Mutations in a nanobody designed against a bacterial maleylacetoacetate isomerase

The target is maleylacetoacetate isomerase, a zeta-class glutathione S-transferase from Pseudomonadota, with the sequence: MATLHTYFRSSAAYRVRIFLALKGLEYQKAFVNLRQGQQTAEDYQQINAQGLIPTWEDDSGSYSQSLAIMLFIEDKYPTPALLPSDPAKKAQVLSVVQHIACDIHPLNNLRVLNYLKNKLHLGAAAVDDWYAHWIQLGFDALETILSQTAGRYCFGDTPTFADCFLIPQMYNAIRFNVDLSAYPTLRRIYEYANTQPAFIAAMPENQEDAV

The starting design is a nanobody of 126 residues: DVQLVESGGGLVQAGGSLRLSCAASGFTISEAVMYWGRQAPGKGREWVSGIGVDDDSVAYASSVKGRFTISRDNAKNTLYLQMNNLKPEDTALYYCVKHAPPRLGGSPPRIPKSYWGQGTQVTVSS

Co-folded model of the target and the binder:
Amino acid sequence: MATLHTYFRSSAAYRVRIFLALKGLEYQKAFVNLRQGQQTAEDYQQINAQGLIPTWEDDSGSYSQSLAIMLFIEDKYPTPALLPSDPAKKAQVLSVVQHIACDIHPLNNLRVLNYLKNKLHLGAAAVDDWYAHWIQLGFDALETILSQTAGRYCFGDTPTFADCFLIPQMYNAIRFNVDLSAYPTLRRIYEYANTQPAFIAAMPENQEDAV
Amino acid sequence: DVQLVESGGGLVQAGGSLRLSCAASGFTISEAVMYWGRQAPGKGREWVSGIGVDDDSVAYASSVKGRFTISRDNAKNTLYLQMNNLKPEDTALYYCVKHAPPRLGGSPPRIPKSYWGQGTQVTVSS
């Protein structure tokens, strides 16, 4: 039985939970409490040297990084497909994925925010402005792209890897009170996805470790 | 006012079946996103199964997939959970939830208010 190491408020773990729910795969959850620093414990770092969430473990080994985990599982269990087989369409989906994974999420990760507050001594208002700025800069581009490709989801009417990355990023933007009024396409996708049982099952509030 | 009343729990031997019911009032169940959750003694809450507004839109936790079936009867305004091949680890308080989807508008989003039933106890003996 495969195991996902997860924490309910981890955006990267949330991506993989959505993906697994959409694939309909059976797995076990191992909860790693990031607020208690369990990701830095020796026993966890034997599984993931980066000390990061998520980690996927199955009979073939341990894998880290949400996109790498999802690509591994997509290849291992290709049905239902969450990436298009056409190379051009696949590249378009992965471009949206990487925009979130590389150019939005890392700039607003908890470790960056803590560094701004504790090492650079920025006040709360400045940290909030930082958070909103990078979200909105990224979302400006995503709104333009997805307004041309979206149906019910990021690319048409079936979910892809892009939805697995967008929904957690939108969740964080909402939690941090970022103004999303300029992003009607992103808001519509988020609202629709969160009426669907697979996405609801993955919600942070519905995880066993939620507080 | 929204009310959810679960029933159909009880004691059953392993391998047995139960059908849980959740009678809804204060809203039209066919227009709502609904799910079942459970909580075993000393454990956190577990999401079990959900059904969207479109009846084809269902999902199951991996621990119950293939054994449990979610459904609803719109004429009776009632949500069901058919539980087959029950195992001791299915022992829990089962509750239904009316999910409140997010509404983002142009204003800061509001925290969704979901409505919960009080639950019905299921006990599976070995």
């Amino acid at each position: 039985m495969a195991t996902l190491h997860t924490y309910f408020r981890s955006s990267a773990a949330y991506r993989v939970r959505i993906f697994l729910a959409l694939k309909g795969l059976e797995y076990q959850k191992a909860f790693v409490n990031l607020r208690q620093g369990q990701q830095t414990a020796e026993d966890y770092q034997q599984i993931n040297a980066q000390g990061l969430i998520p980690t996927w473990e199955d009979d073939s080994g341990s894998y880290s990084q949400s996109l790498a985990i999802m690509l591994f599982i997509e290849d291992k269990y290709p049905t239902p497909a969450l990436l298009p087989s056409d190379p051009a369409k696949k590249a378009q989906v992965l471009s949206v994925v990487q925009h979130i994974a590389c150019d939005i999420h890392p700039l607003n990760n908890l470790r960056v925010l803590n560094y701004l507050k504790n090492k650079l001594h920025l006040g709360a208002a400045a940290v909030d402005d930082w958070y909103a700025h990078w979200i909105q800069l990224g979302f400006d581009a995503l709104e333009t792209i997805l307004s041309q490709t979206a149906g019910r989801y990021c690319f048409g009417d079936t979910p892809t890897f892009a939805d697995c990355f967008l929904i957690p990023q939108m969740y964080n933007a909402i939690r941090f009170n970022v103004d999303l009024s300029a992003y009607p396409t992103l808001r519509r996708i988020y609202e629709y996805a969160n009426t669907q049982p697979a996405f609801i099952a993955a919600m942070p509030e519905n995880q066993e470790d939620a507080v | 006012d929204v009310q959810l009343v679960e029933s159909g729990g009880g004691l059953v031997q392993a391998g047995g079946s139960l059908r849980l019911s959740c009678a809804a009032s204060g809203f039209t169940i066919s227009e709502a996103v609904m799910y079942w959750g459970r909580q075993a003694p000393g454990k956190g809450r577990e999401w079990v199964s959900g059904i969207g507004v479109d009846d084809d839109s269902v999902a199951y936790a991996s621990s119950v997939k293939g054994r449990f079936t979610i459904s609803r009867d719109n004429a009776k305004n009632t949500l069901y959970l058919q539980m087959n091949n029950l195992k001791p680890e299915d022992t829990a308080l089962y509750y239904c939830v009316k999910h409140a989807p997010p509404r983002l508008g142009g204003s800061p989003p509001r925290i969704p208010k979901s409505y919960w039933g009080q639950g019905t106890q299921v006990t599976v003996s070995s």

The site consists mainly of helices and connecting loops near the target's C-terminus. The binder's CDR3 covers target I174, R187, Y190, E191 and N194, while CDR1 and CDR2 meet T195, Q196, P197, I200 and N206. The framework also takes part: binder W47 rests on target A201 and N206, and binder S62 and K65 hydrogen-bond to the target backbone at Y27 and G24.

Every effect described rests on a structure prediction model's rating of the interface, so structures and outcomes alike are computed, not measured. Residues are numbered sequentially along each chain, without an antibody numbering scheme. Each step is made on the best design so far and compared with it.

The first step, P102I in CDR3, is computed to be favorable. The proline lies against target Y190 and N194, and the isoleucine keeps both partners. Its branched hydrocarbon side chain may fit the tyrosine ring better, or the loop may benefit from losing the proline's backbone constraint. P102I is carried forward.

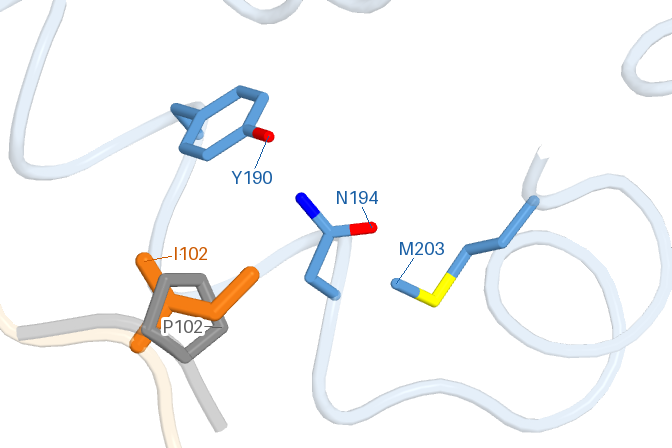
P102I beside target Y190, N194 and M203, with the old side chain in gray, the new one in orange and target residues in blue. Here and below, any dashes link polar atoms that lie close in one sampled model; the text goes by what most predictions agree on, which may be fewer bonds.

With S57M in CDR2, predicted affinity is much lower. The serine hydrogen-bonds to target Q196 and sits against P197, whereas the variant cannot be placed on the target with confidence. Methionine removes the hydroxyl and adds length, either of which could upset a close polar contact. The serine stays.

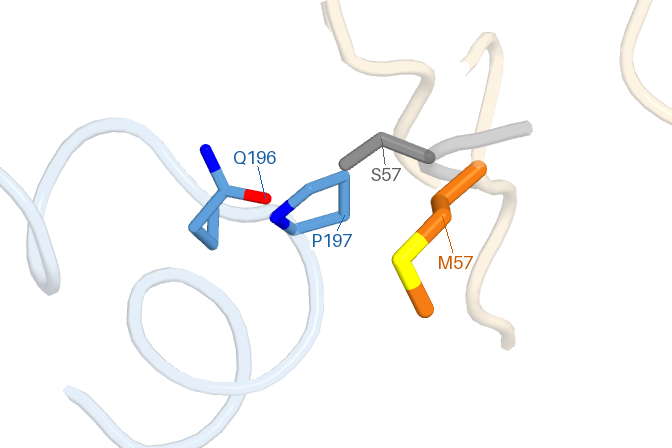
S57M with target Q196 and P197.

Combining G50A in CDR2 with R103G in CDR3 is predicted to be highly damaging. Beforehand, G50 only grazes target P197, as R103 does target E191; afterwards no reliable binding mode emerges. The added methyl group might crowd the interface, and the new glycine might loosen CDR3, but the two effects cannot be separated.

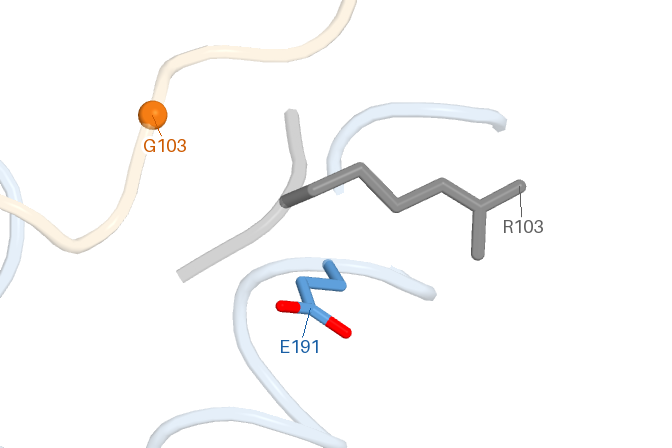
R103G near target E191, with the variant laid onto the earlier design's pose.

G50S alone is computed to be strongly unfavorable. Although the glycine makes only marginal contact with target P197, a serine in its place is enough to leave the complex uncertain. The likely inference is that the site needs the space or backbone freedom that glycine provides. A residue can therefore matter while making almost no contact.

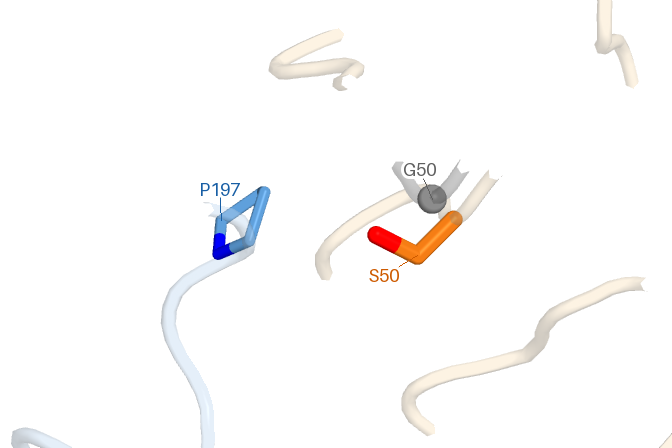
G50S next to target P197.

The variant Y35K/G52W, altered in CDR1 and CDR2, is predicted to bind far worse. Y35 lays its ring on target I200 and hydrogen-bonds to N206, while G52 sits at the edge of target P197. The variant has no dependable pose. A flexible, charged lysine is probably a poor partner for I200, and tryptophan may not fit where glycine was, so either could be responsible.

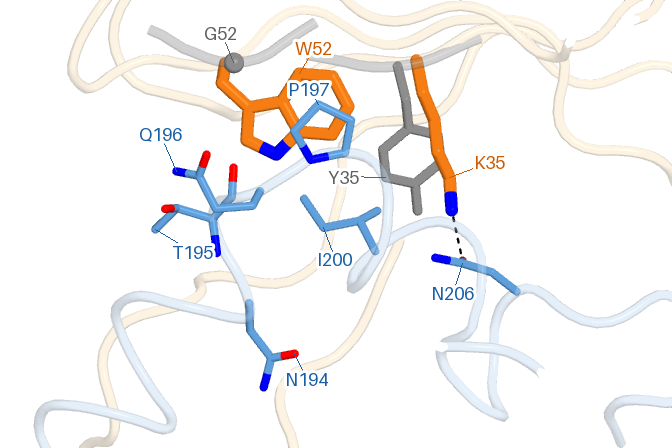
Y35K/G52W among target residues including T195, P197, I200 and N206.

S57Y/H99S, in CDR2 and CDR3, is expected to reduce affinity sharply. It removes the serine that bonds to target Q196, along with a histidine that bonds to the backbone of target N194 and touches I200 and M203. The binder's position becomes uncertain. A large residue at 57 may be harmful, as with methionine, but the loss of the histidine ring could also contribute.

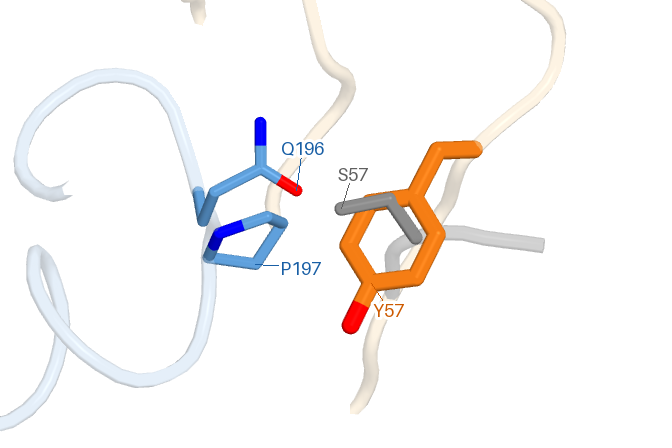
S57Y with target Q196 and P197.

Predicted affinity is also far lower for L104D in CDR3. The leucine nestles among target I174, R187, Y190 and E191, and its backbone hydrogen-bonds to E191. With aspartate there is no convincing complex. This surface appears to suit a hydrocarbon side chain, whereas a carboxylate would have to shed water and sit near the like charge of E191.

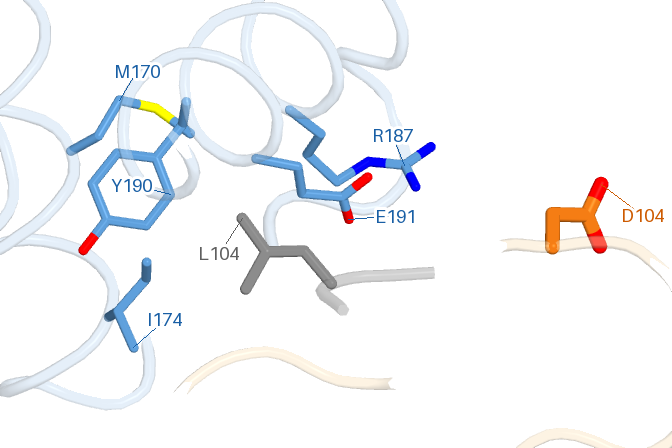
L104D laid onto the earlier design's pose, with target M170, I174, R187, Y190 and E191.

Two CDR3 mutations, G105S/I111K, are together predicted to be advantageous. G105 brushes target E191, and the serine comes lightly against R187 as well. Position 111 has no persistent contact with the target as either isoleucine or lysine. These small differences do not explain the gain, and neither mutation can be credited alone. Both join P102I in the best design so far.

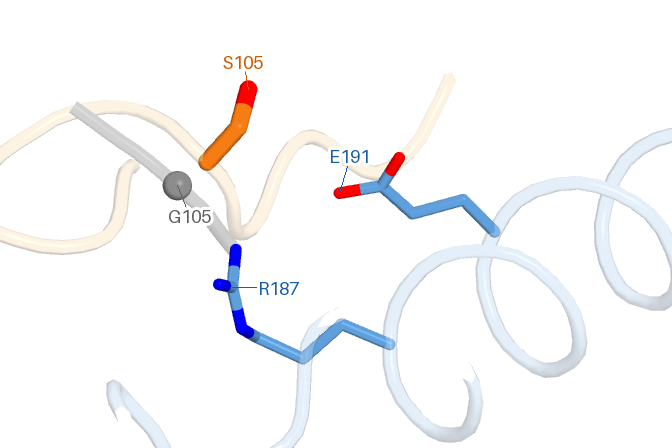
G105S beside target R187 and E191.

V33A/G50L, in CDR1 and CDR2, is computed to be very unfavorable. Here the complex can still be examined. A33 keeps the valine's contact with target T195, and L50 presses on target P197, I200 and A201. Binder V53 also reaches T195, and the L104 backbone gains a hydrogen bond to target R187. However, binder Y35 leaves I200, E46 leaves E208, and S62 loses its bond to the Y27 backbone. The leucine may be making room for itself by shifting the binder, so that new contacts come at the expense of established ones.

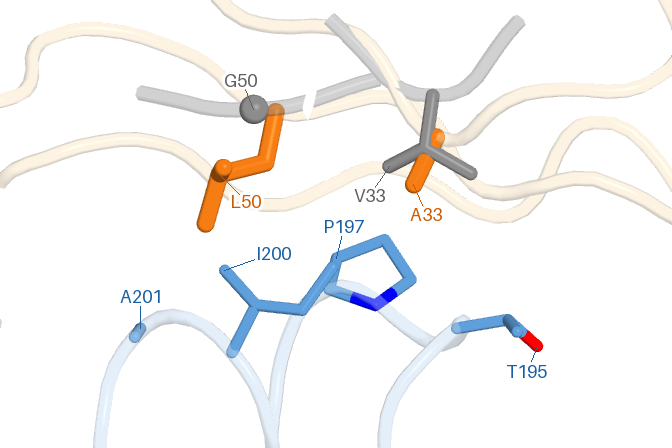
V33A/G50L with target T195, P197, I200 and A201.

When V33A is paired with I102L instead, the design is predicted to bind worse. Again A33 touches target T195 and binder V53 joins it there. At position 102, isoleucine's contact with target Y190 gives way to a leucine contact with I174. The two side chains are isomers, which suggests that shape matters here, although the smaller residue at 33 may account for some or all of the loss.

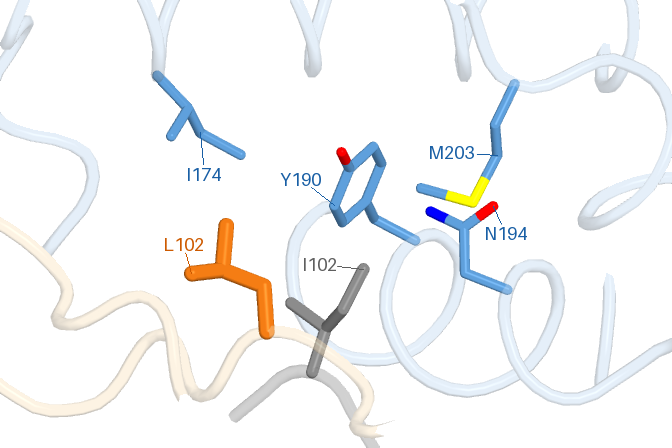
I102L with target I174, Y190, N194 and M203.

S57A/L104R is expected to reduce affinity greatly. In the best design so far, S57 lies against target P197 and L104 still occupies the patch around target I174 and Y190; the variant finds no well-defined placement. Arginine could in principle pair with target E191, but it also brings a long, charged side chain close to R187. The missing hydroxyl at 57 is another possible cause.

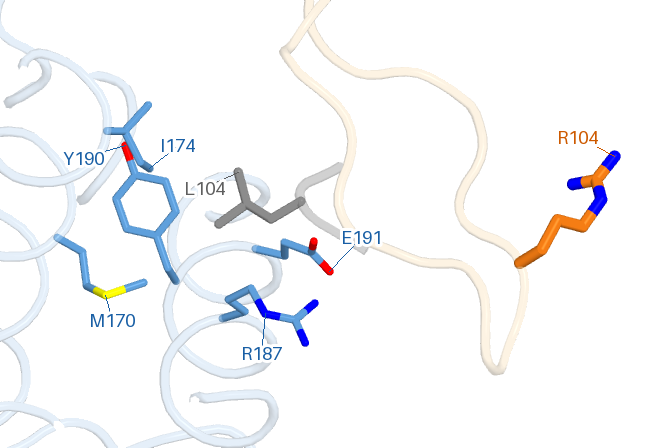
L104R superimposed on the earlier design's pose, near target I174, R187, Y190 and E191.

For Y35F/G52L, predicted affinity is much lower. Y35 rests on target I200 and G52 just reaches P197, but after mutation the binding mode is unresolved. Phenylalanine keeps the ring and lacks only the hydroxyl, which bonds to target N206 in some of the modelled complexes. That loss, crowding by leucine at 52, or both could account for the result.

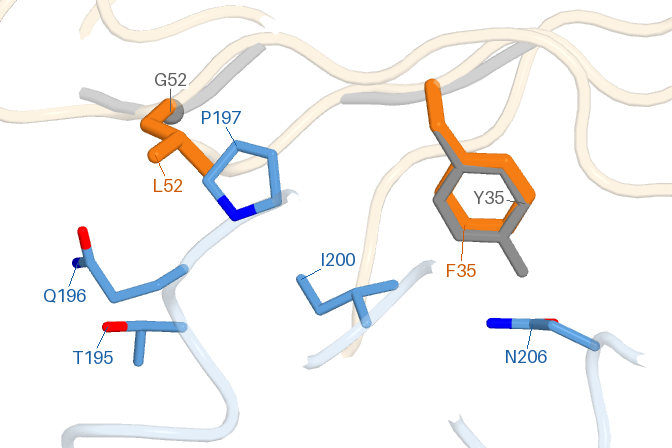
Y35F/G52L laid onto the earlier design's pose, with target T195, Q196, P197, I200 and N206.

I51P/L104Y, in CDR2 and CDR3, is predicted to be severely damaging. I51 has little contact with target P197, but a proline there could distort the strand between binder G50 and G52. Tyrosine, meanwhile, may be too large for the leucine's place between target I174 and Y190. With no trustworthy pose for the variant, both explanations remain conjecture.

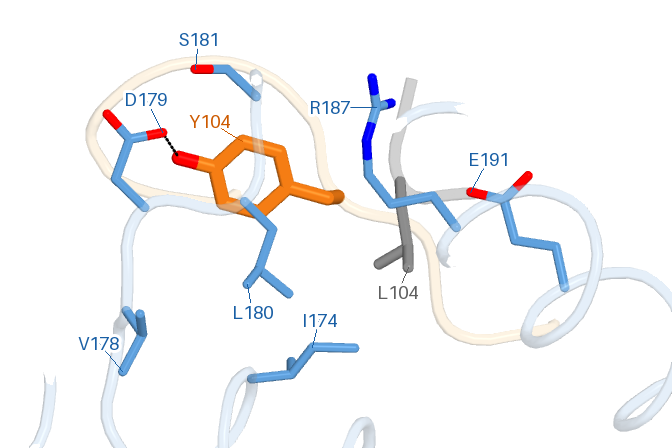
L104Y with target residues including I174, L180, R187 and E191.

V33I/S107Y, in CDR1 and CDR3, is expected to enhance affinity. I33 stays on target T195. Whereas S107 has no lasting contact, Y107 lies along target D179, L180 and S181 and hydrogen-bonds to the L180 backbone. Elsewhere, binder L104 gains a backbone bond to R187 but no longer packs against E191, and H99 loses its bond to N194. The tyrosine's reach to an additional target loop is the most plausible source of the gain, though it is not tested alone. Both mutations are carried forward.

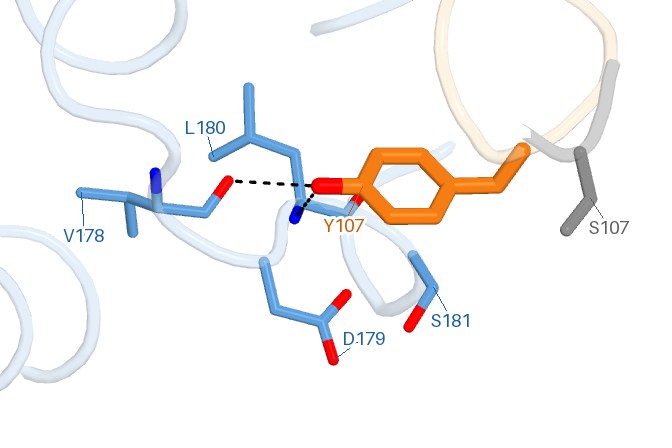
S107Y beside target V178, D179, L180 and S181.

The design bearing G50Y/S105Q is predicted to bind much worse. By this stage the S105 backbone hydrogen-bonds to target R187 and E191, while G50 still only skims P197. No clear complex forms with the variant. Glutamine could in principle keep those backbone bonds, so suspicion falls mainly on the tyrosine, given that even serine is unfavorable at 50.

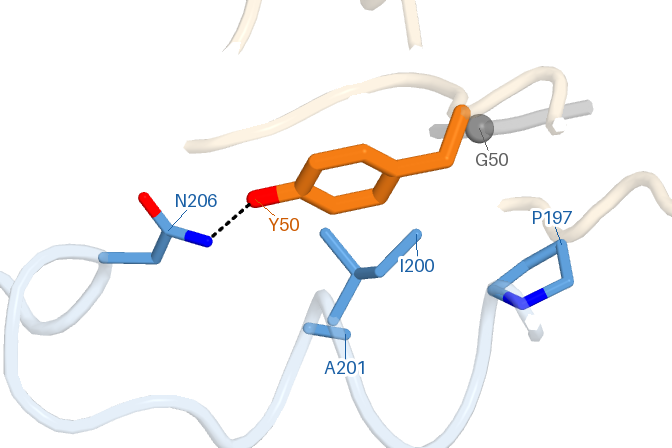
G50Y with target P197, I200, A201 and N206.

Within CDR2, G52W/A59N is computed to be strongly unfavorable. G52 lightly touches target T195 and P197, and A59 fits against P197 and A198; the variant's placement is again uncertain. These small residues probably let CDR2 lie close over the target proline. Every variant that enlarges position 52 fares badly, although each carries a second mutation.

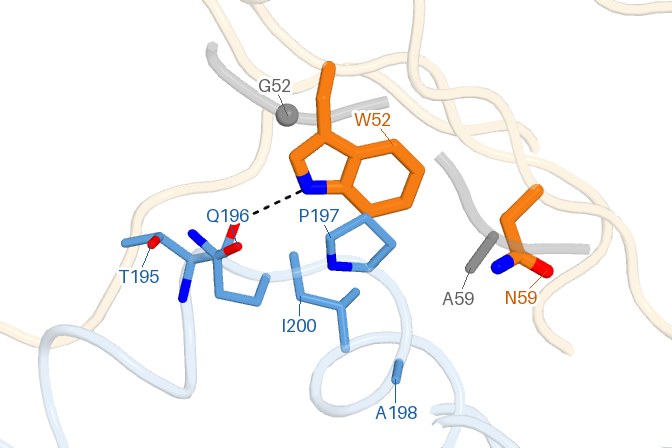
G52W/A59N with target T195, Q196, P197, A198 and I200.

V58F/H99Y, in CDR2 and CDR3, is predicted to be tolerated, with essentially no change. Position 58 hardly meets target P197 with either side chain. Y99 keeps the histidine's contact with target I200 but loses M203, while binder W47 picks up a contact with I200. These changes may roughly cancel, and the mutations are not retained.

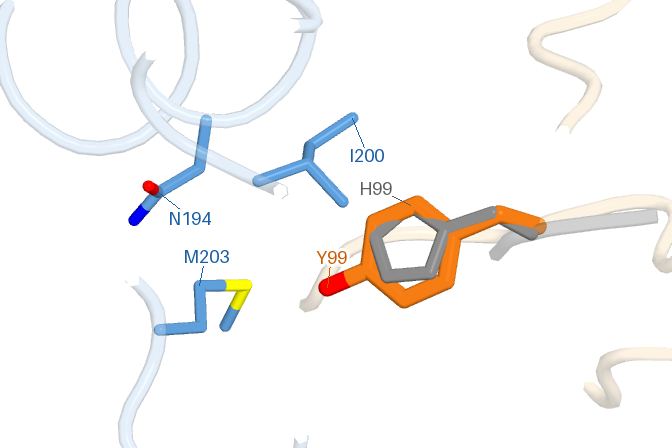
H99Y beside target N194, I200 and M203.

The best design overall is V33I/P102I/G105S/S107Y/I111K. It has a confidently modelled interface and is predicted to bind far better than the starting design. Its sequence is: DVQLVESGGGLVQAGGSLRLSCAASGFTISEAIMYWGRQAPGKGREWVSGIGVDDDSVAYASSVKGRFTISRDNAKNTLYLQMNNLKPEDTALYYCVKHAPIRLSGYPPRKPKSYWGQGTQVTVSS

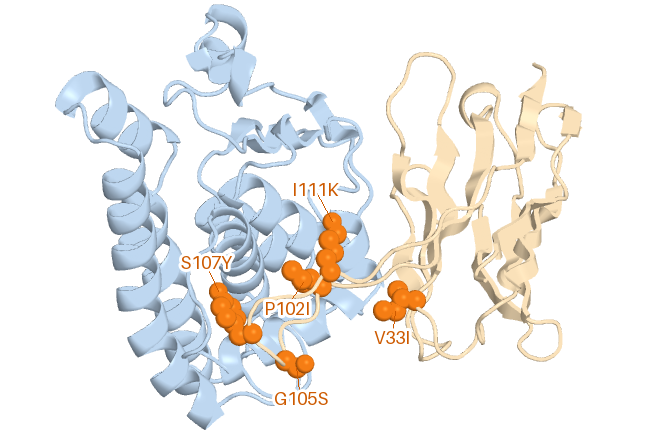
The whole final complex, with the target in pale blue, the binder in pale orange and the side chains that differ from the start as orange spheres.

Against this target, the predictions favor a CDR3 with aliphatic side chains on the helical patch around target I174 and Y190: isoleucine at 102 and leucine at 104, with the backbone of 104 and 105 bonding to target R187 and E191. Tyrosine at 107 extends the interface to the target loop from D179 to S181. Around target P197 they favor small CDR2 residues, namely glycine at 50 and 52, alanine at 59, and serine at 57 for its bond to Q196. The remainder of the interface rests largely on a branched aliphatic residue at 33 against target T195, and on rings at 35, 47 and 99 over target I200, A201, M203 and N206.

The clearest things to avoid, each shown by a single mutation, are even a small side chain such as serine at 50, methionine at 57 and aspartate at 104. Paired mutations also argue, less directly, against bulk at 52, replacement of Y35, and arginine or tyrosine at 104. Overall, the predictions favor keeping the CDR2 face compact and gaining contact through CDR3.